The target is the endolytic peptidoglycan transglycosylase RlpA from Betaproteobacteria.

Target sequence: MRRLAAALAIALAACSSSKKGGYYKDDGPGANPPSNLASVPDARPRTEPLHRFANRPYEVFGKKYVPLASVQPFHQRGMASWYGKRFHGQKTASGESYDMYAMSAAHPTLPIPSYARITSLRTGQQVVVRINDRGPFHANRVIDLSYAAAYRLGLIGTGSGEVEIEAIVPGARERL

Starting minibinder sequence: QTQREVLGDYAGFMLAMIELAYEERLAESGDAEAVTRKYIEELRKFMALMAENLQELLEKEAQ

Structure prediction before any mutation:
């Protein structure tokens, strides 16, 4: 019943005050971000077994999502947002705890787990993130970044920004 | 970690994300009643899908 209680708590939170800072209602930066936020390292790409259920086709609000069957080349451009304190410590689609101060992201169709390079089109800054979550489920956004990743890309103040997403295929023909 | 635990964790997360999508649509919509009805429908569909996945697991474990 912990999952049902969490779902109810989220629904009740939806009735609270208007947004400040983050994209999602009652979300935002943590009260006391760690002093080392600027030095949080990029995620380290690795070859890992795919999650059994998170990579199956699914549907949200009438839209069907079909995750990629394998870690493979993938490029996408679109609007990124971020999610923060409201979700911190809750399990992601992969069963990991969401750590808003680690380099991770939610994507509707990239394999879980997998890795991607995210480039801000405004600033040109880049970060490598672990894809360990599903979402966003809105037509106007392609990825939700962790707070740390959004901080690296200069997106915190604006709440969103246009990015380019490049999947990383570990062990492929990469120049490193 | 058992296959039931893996399914349960995924189901719990996806329920939370469906509710997050609901909150998002409420904030953008002038018709809260319509959005809420759609959310209830989506909950029913998702729970049916998870019940099918669980039934599949129980059948395999009986092998």
């Amino acid at each position: 019943m912990r999952r049902l209680a969490a779902a109810l708590a989220i629904a009740l939170a939806a009735c609270s005050s208007s947004k400040k800072g983050g994209y999602y209602k009652d979300d935002g930066p943590g009260a006391n971000p760690p002093s080392n936020l600027a030095s949080v390292p990029d995620a380290r790409p690795r070859t890992e077994p795919l999650h059994r259920f998170a990579n199956r086709p699914y549907e949200v609000f009438g839209k069907k999502y079909v995750p990629l069957a394998s870690v493979q080349p993938f490029h996408q451009r679109g609007m990124a947002s971020w999610y923060g304190k409201r979700f911190h410590g809750q399990k992601t689609a992969s069963g990991e705890s969401y750590d808003m101060y680690a380099m991770s992201a939610a994507h509707p169709t990239l394999p879980i787990p997998s890795y991607a390079r995210i480039t801000s089109l405004r600033t040109g800054q880049q970060v490598v993130v672990r894809i360990n979550d599903r979402g966003p489920f809105h037509a106007n956004r392609v990825i939700d970044l962790s707070y740390a990743a959004a901080y690296r890309l200069g997106l915190i103040g604006t709440g969103s920004g246009e990015v380019e997403i490049e999947a990383i295929v570990p062990g492929a023909r990469e120049r490193l | 970690q058992t296959q039931r635990e893996v399914l349960g964790d995924y189901a719990g997360f996806m329920l939370a994300m469906i509710e997050l999508a609901y909150e998002e649509r409420l904030a953008e919509s002038g018709d809260a009643e319509a959005v809420t009805r759609k959310y209830i429908e989506e909950l029913r569909k998702f729970m049916a899908l998870m019940a099918e996945n669980l039934q599949e697991l129980l059948e395999k474990e009986a092998q």

All structures and binding effects described here are computed predictions rather than measurements.

Trial 1 makes p.Glu23Leu in the binder's first helix, where Glu23 forms a salt bridge with target Arg86. Once the substitution is in the sequence, predicted affinity is about unchanged, and the starting design remains the running best. The leucine only grazes target Leu12. The lost salt bridge appears to be worth little.

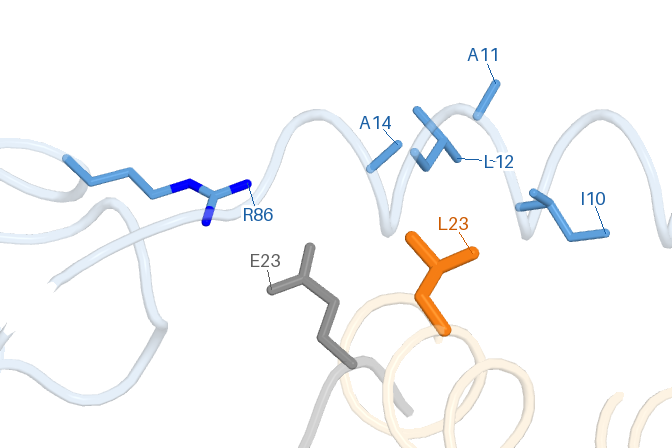
Close-up of p.Glu23Leu, with the old side chain gray, the new one orange, and target residues including Leu12 and Arg86 blue. Here and below, any dashes link polar atoms that lie close in one sampled model; only those that persist from model to model count as bonds in the text.

Trial 2 makes p.Lys60Glu in the second helix, where Lys60 lies near the likewise positive target Arg52. The variant is predicted to associate far more readily than the running best, and replaces it. Glu60 forms a salt bridge with target Arg52, as does binder Glu56, while binder Asn53 settles against target Phe53. Turning repulsion into attraction probably accounts for the gain.

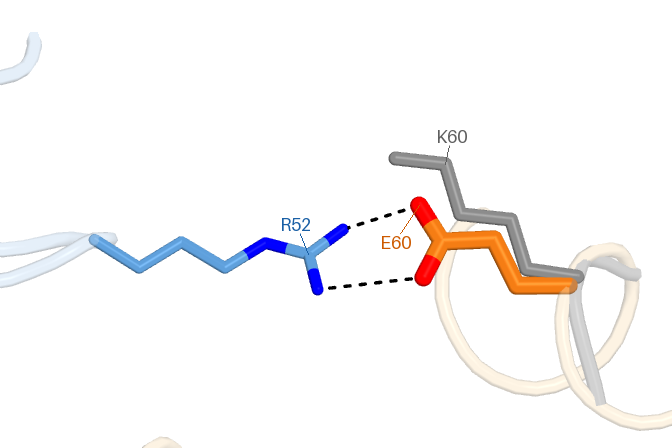
The p.Lys60Glu site beside target Arg52, with the old binder laid onto the new pose.

Trial 3 makes p.Val35Ala in the second helix, at a valine that only brushes target Phe61. Carrying it, the binder is predicted to fall far short of the running best, so valine stays. Ala35 has no stable target contact, and the pose shifts. Binder Tyr22 and Lys38 lose target Phe61 and binder Phe13 loses target Asp133, although binder Met17 gains target Val60. The valine may brace the helices so that other residues meet the target properly.

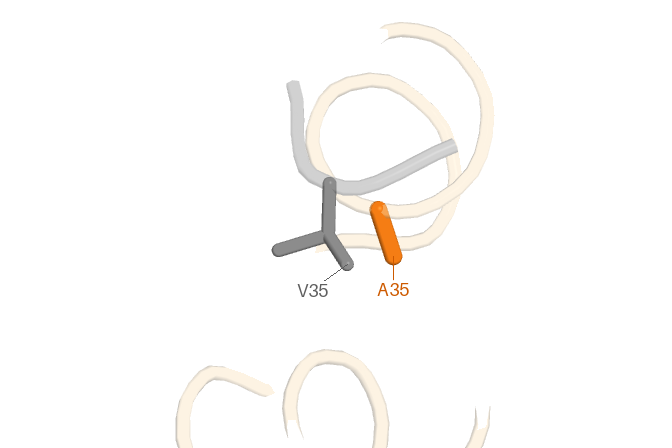
The p.Val35Ala site, with the old binder laid onto the new pose and no target residue near enough to draw.

Trial 4 makes p.Tyr10Ile in the first helix, where Tyr10 rests against target His51, Phe53 and Ala54. With isoleucine in place, expected affinity is far lower, and the substitution is dropped. Ile10 keeps target Phe53 and Ala54 and reaches Ala93, but loses His51. The pose shifts, with binder Asp9 meeting target Gly95 and binder Arg25 hydrogen-bonding to the backbone of target Phe137. A short, branched side chain apparently cannot seat the helix as the broad ring does.

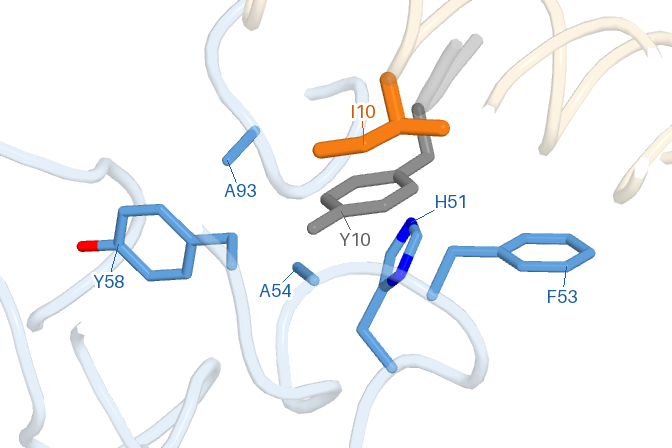
The p.Tyr10Ile site among target His51, Phe53, Ala54, Tyr58 and Ala93.

Trial 5 makes p.Tyr39Ile in the second helix, where Tyr39 lies against target Phe61. The variant is modelled to associate less readily than the running best and is set aside. Ile39 hardly reaches that phenylalanine, and binder Met14 loses contact with target Tyr58. Being hydrophobic seems insufficient here without the reach of an aromatic ring.

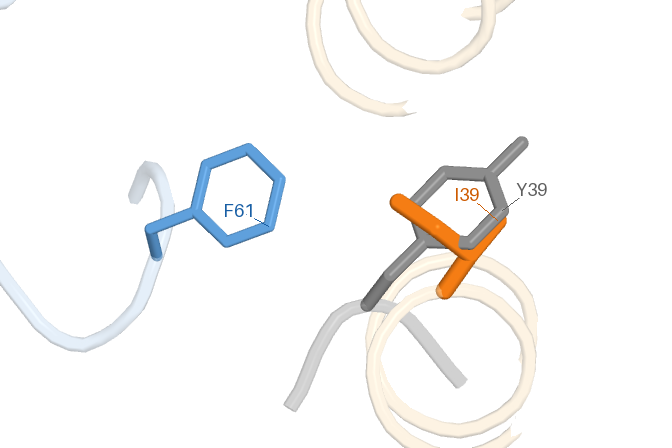
The p.Tyr39Ile site with target Phe61.

Trial 6 makes p.Leu20Glu in the first helix, where Leu20 nestles against target Tyr24 and Phe87. This binder underperforms the running best in predicted binding, so leucine stays. Glu20 only skims target Tyr24, and the pose moves. In this version of the binder, the leucine's hydrophobic contacts may help hold the orientation.

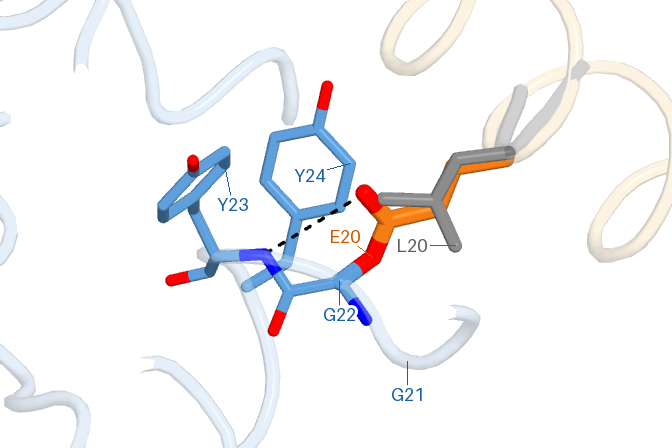
The p.Leu20Glu site near target Gly21 through Tyr24, with the old binder laid onto the new pose.

Trial 7 makes p.Phe13Ala in the first helix, where Phe13 contacts target Thr92, Ala93, Asp133 and Arg134. Once alanine is in the sequence, computed affinity is far higher, and the substitution joins p.Lys60Glu in the running best. Ala13 keeps only target Thr92 and Ala93, but binder Tyr10, Met14 and Ile18 gain contacts with target Ala93, Arg134 and Val60, respectively. The bulky ring probably props the helix away from the target, whereas a methyl group lets its neighbours settle in.

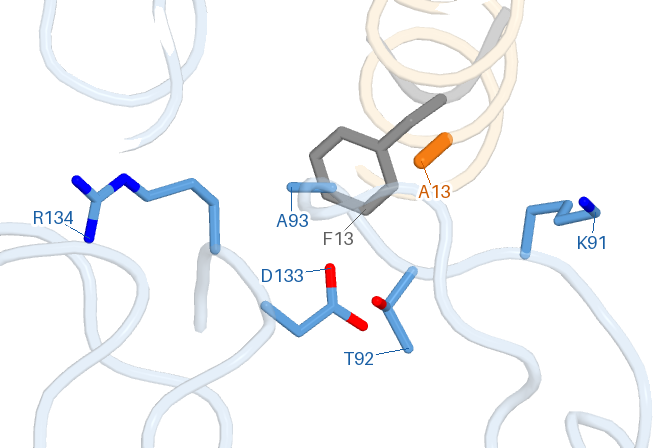
The p.Phe13Ala site among target Lys91, Thr92, Ala93, Asp133 and Arg134.

Trial 8 makes p.Glu24Asp in the first helix. Glu24 touches target Tyr23 and Tyr24, hydrogen-bonds to the former and forms a salt bridge with target Arg141. The variant is predicted to associate about as readily as the running best and is not kept. The shorter Asp24 gives up those partners and lies against target His138. The contacts do not explain why this costs so little.

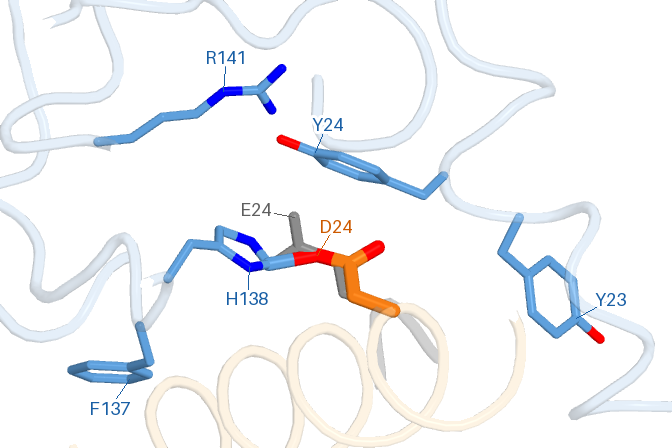
The p.Glu24Asp site with target Tyr23, Tyr24, His138 and Arg141.

Trial 9 makes p.Ala13Ile, replacing the methyl group that sits against target Thr92 and Ala93. The resulting binder is predicted to underperform the running best by a wide margin, so alanine stays. Ile13 adds target Lys91 to those contacts, but binder Tyr10 loses target Ala93 and binder Ile18 loses target Val60. Both lost contacts arrived with the alanine, which supports the inference that bulk here obstructs the fit elsewhere.

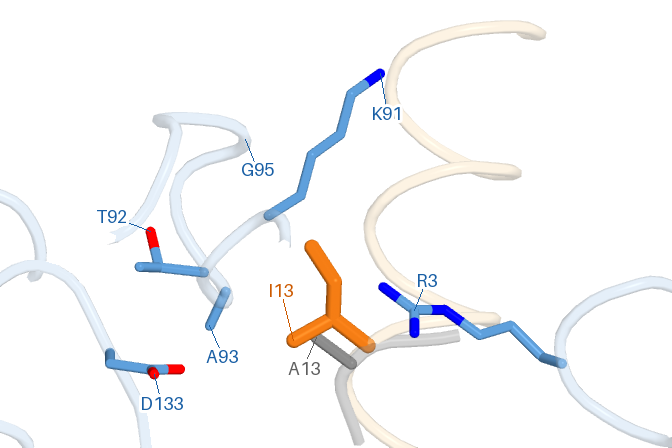
The p.Ala13Ile site among target Lys91, Thr92, Ala93, Gly95 and Asp133.

Trial 10 makes p.Glu23Asp, shortening the acid that pairs with target Arg86. With aspartate in the sequence, expected affinity is about the same, and the running best stands. Asp23 has no lasting target contact. As with leucine here, the result suggests a dispensable salt bridge, perhaps because water competes well for the charged groups.

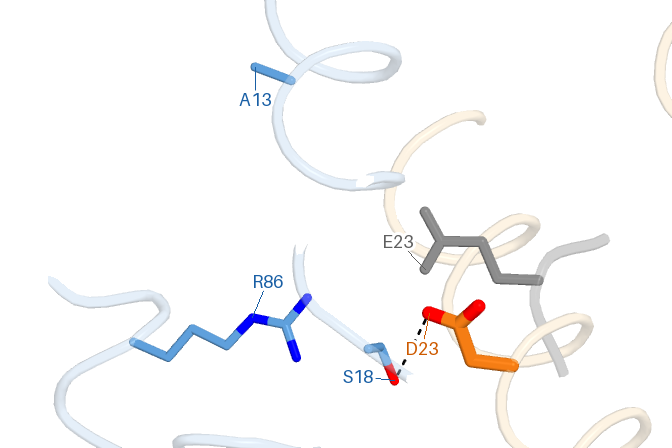
The p.Glu23Asp site with target Ala13, Ser18 and Arg86.

Trial 11 makes p.Tyr10Ser, at a ring that now touches target His51, Phe53, Ala54 and Ala93. The variant is computed to associate less readily than the running best and is dropped. Ser10 hydrogen-bonds to the backbone of target Ala93 but retains none of the packing. That bond apparently cannot make up for the missing aromatic surface.

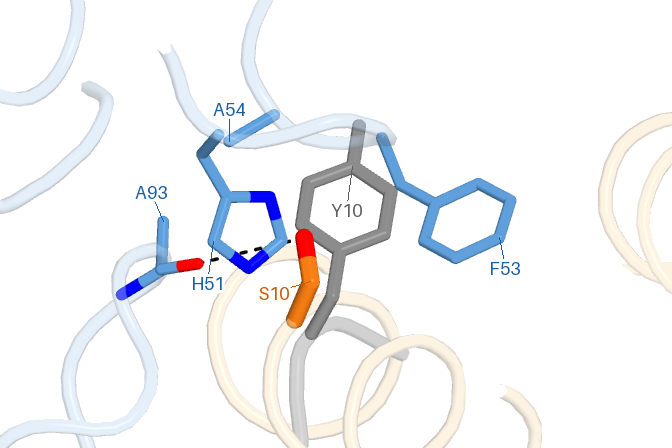
The p.Tyr10Ser site among target His51, Phe53, Ala54 and Ala93.

Trial 12 repeats p.Leu20Glu, now on the binder carrying Ala13, where Leu20 still contacts target Tyr24 and Phe87. This binder roughly matches the running best in predicted binding and is not kept. Glu20 lies against target Gly22, binder Leu15 gains target Cys15, and binder Glu23 loses its salt bridge to target Arg86. The better-seated helix may depend less on the leucine than it does in trial 6.

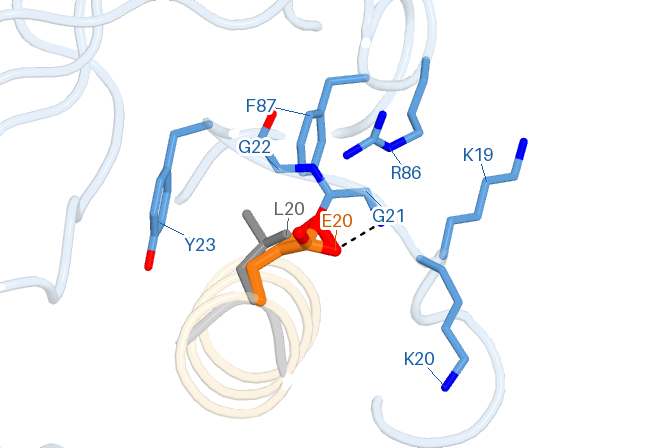
The p.Leu20Glu site near target Gly22, Arg86 and Phe87, with the old binder laid onto the new pose.

Trial 13 makes p.Glu28Asp in the first helix, where Glu28 touches and hydrogen-bonds to target His138. Once the substitution is in, modelled affinity is essentially unchanged, and glutamate stays. Asp28 scarcely reaches the histidine, so the hydrogen bond seems to contribute little.

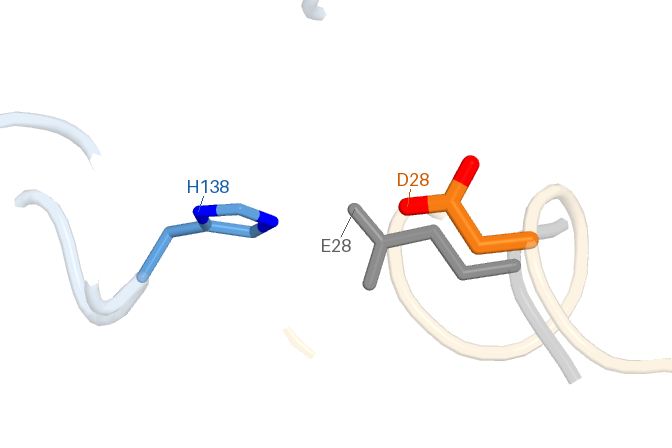
The p.Glu28Asp site with target His138.

Trial 14 makes p.Val6Ser early in the first helix, where Val6 leans on target His51 and Phe53. The variant is expected to associate about as readily as the running best and is set aside. Ser6 hydrogen-bonds to target His51, and binder Met14 picks up target Phe137. These gains may offset the lost packing.

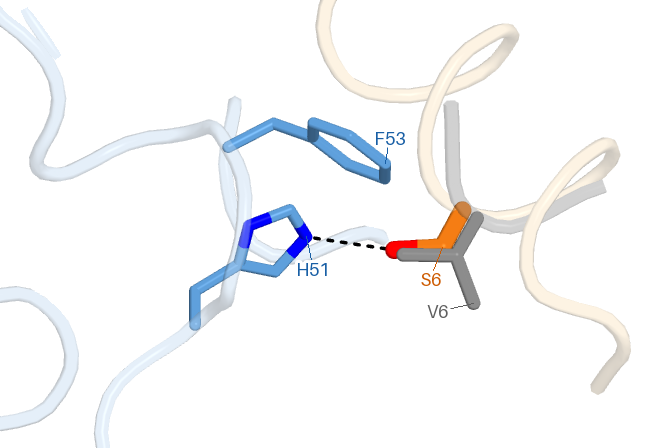
The p.Val6Ser site with target His51 and Phe53.

Trial 15 makes p.Glu42Thr in the second helix. Glu42 contacts target Val60 and Phe61, hydrogen-bonds to the backbone of target Phe61 and Gly62, and sits near the negative charge of target Glu59. Carrying threonine, the binder is predicted to outperform the running best, and takes its place. Thr42 keeps the contact with target Val60 and the backbone bond to target Phe61, while binder Met14 and Lys45 now pack against target Phe137 and Glu59, respectively. The likely benefit is removing repulsion while preserving a hydrogen bond.

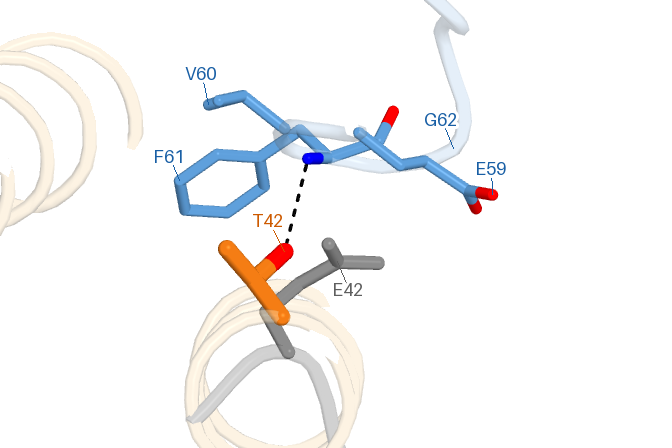
The p.Glu42Thr site along target Glu59, Val60, Phe61 and Gly62.

Trial 16 makes p.Leu7Met in the first helix, where Leu7 rests on target Phe53. With methionine in the sequence, predicted affinity is about unchanged, so leucine stays. Met7 meets the same ring, suggesting that either of these similarly sized hydrophobic side chains serves.

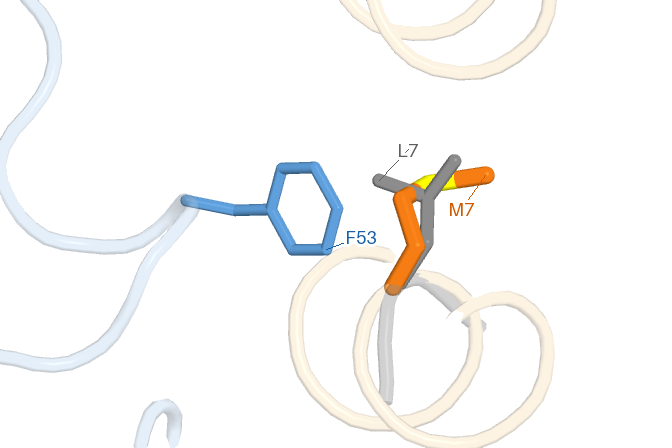
The p.Leu7Met site with target Phe53.

Trial 17 makes p.Leu20Glu on the binder that now includes Thr42, again replacing a leucine against target Tyr24 and Phe87. The variant is modelled to associate about as readily as the running best and is not adopted. Glu20 makes only glancing contact with target Tyr24, Lys25 and Phe87. This agrees with trial 12: the leucine seems optional once the binder has Ala13.

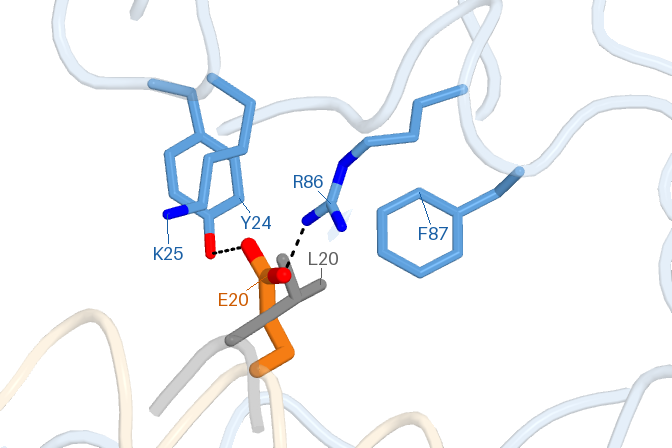
The p.Leu20Glu site with target Tyr24, Lys25, Arg86 and Phe87.

Trial 18 makes p.Glu24Phe. Glu24 now touches target Tyr23 and His138, with its hydrogen bond to that tyrosine and its salt bridge to target Arg141 intact. This binder roughly equals the running best in computed binding, and glutamate stays. Phe24 lies against target Tyr23, Tyr24 and His138. Binder Met17 gains target Phe87, while binder Glu28 stops packing against target His138. Aromatic contact may compensate for the lost polar bonds, though the aspartate result suggests that they matter little anyway.

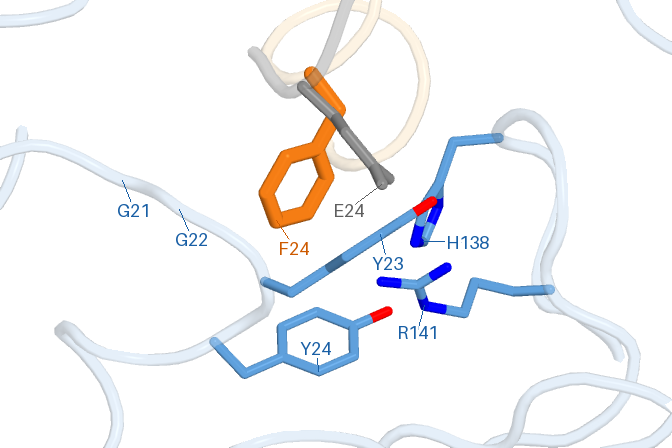
The p.Glu24Phe site with target Tyr23, Tyr24, His138 and Arg141.

Trial 19 makes p.Leu20Trp, enlarging the side chain that meets target Tyr24 and Phe87. Once tryptophan is in the sequence, expected affinity is about the same, and the running best stands. Trp20 keeps those partners and adds target Tyr83, and binder Met17 reaches target Phe87. There seems to be room for bulk here, but the contacts do not explain why the extra packing brings no gain.

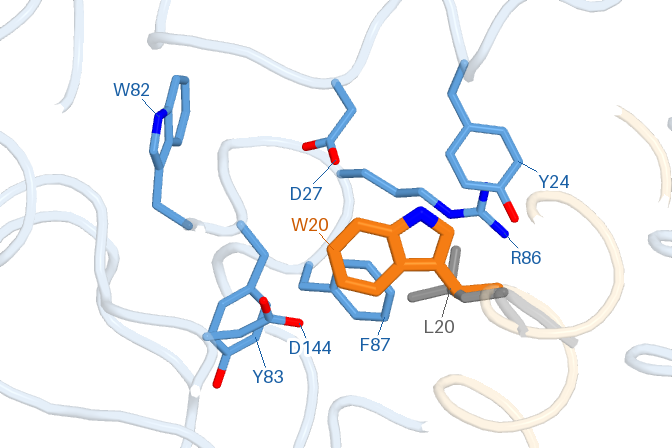
The p.Leu20Trp site among target Tyr24, Trp82, Tyr83, Arg86 and Phe87.

The best design overall is that of trial 15, combining p.Phe13Ala, p.Glu42Thr and p.Lys60Glu. It is predicted to bind far better than the starting design, and its interface is modelled with confidence.

Final sequence: QTQREVLGDYAGAMLAMIELAYEERLAESGDAEAVTRKYIETLRKFMALMAENLQELLEEEAQ

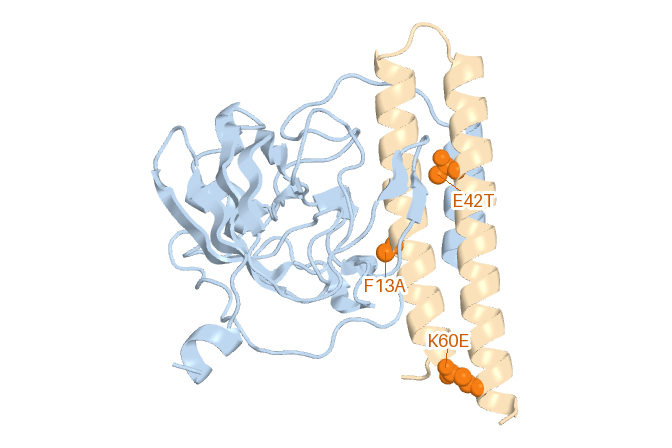
The whole final complex, with the target pale blue, the binder pale orange and the side chains that differ from the start as orange spheres.

Against this target, the predictions favor a first helix that sits close, with a small residue at binder position 13 facing target Thr92 and Ala93. They favor aromatic rings at binder position 10, against target His51, Phe53 and Ala54, and at binder position 39, against target Phe61. Valine is preferred to alanine at binder position 35 despite making little direct contact. Along the second helix, charge should complement the target: an acid at binder position 60 for target Arg52, and a neutral hydrogen-bonding residue such as threonine at binder position 42, near target Glu59.

Binder positions 6, 7, 23, 24 and 28 tolerate the substitutions tried, even where a salt bridge or hydrogen bond is lost. Position 20 is also tolerant in the later designs, though a hydrophobic residue is the safer choice. For predicted affinity, the things to avoid in the binder are bulk at position 13, loss of the rings at 10 and 39, trimming of Val35, and like charges at 42 and 60 opposite target Glu59 and Arg52.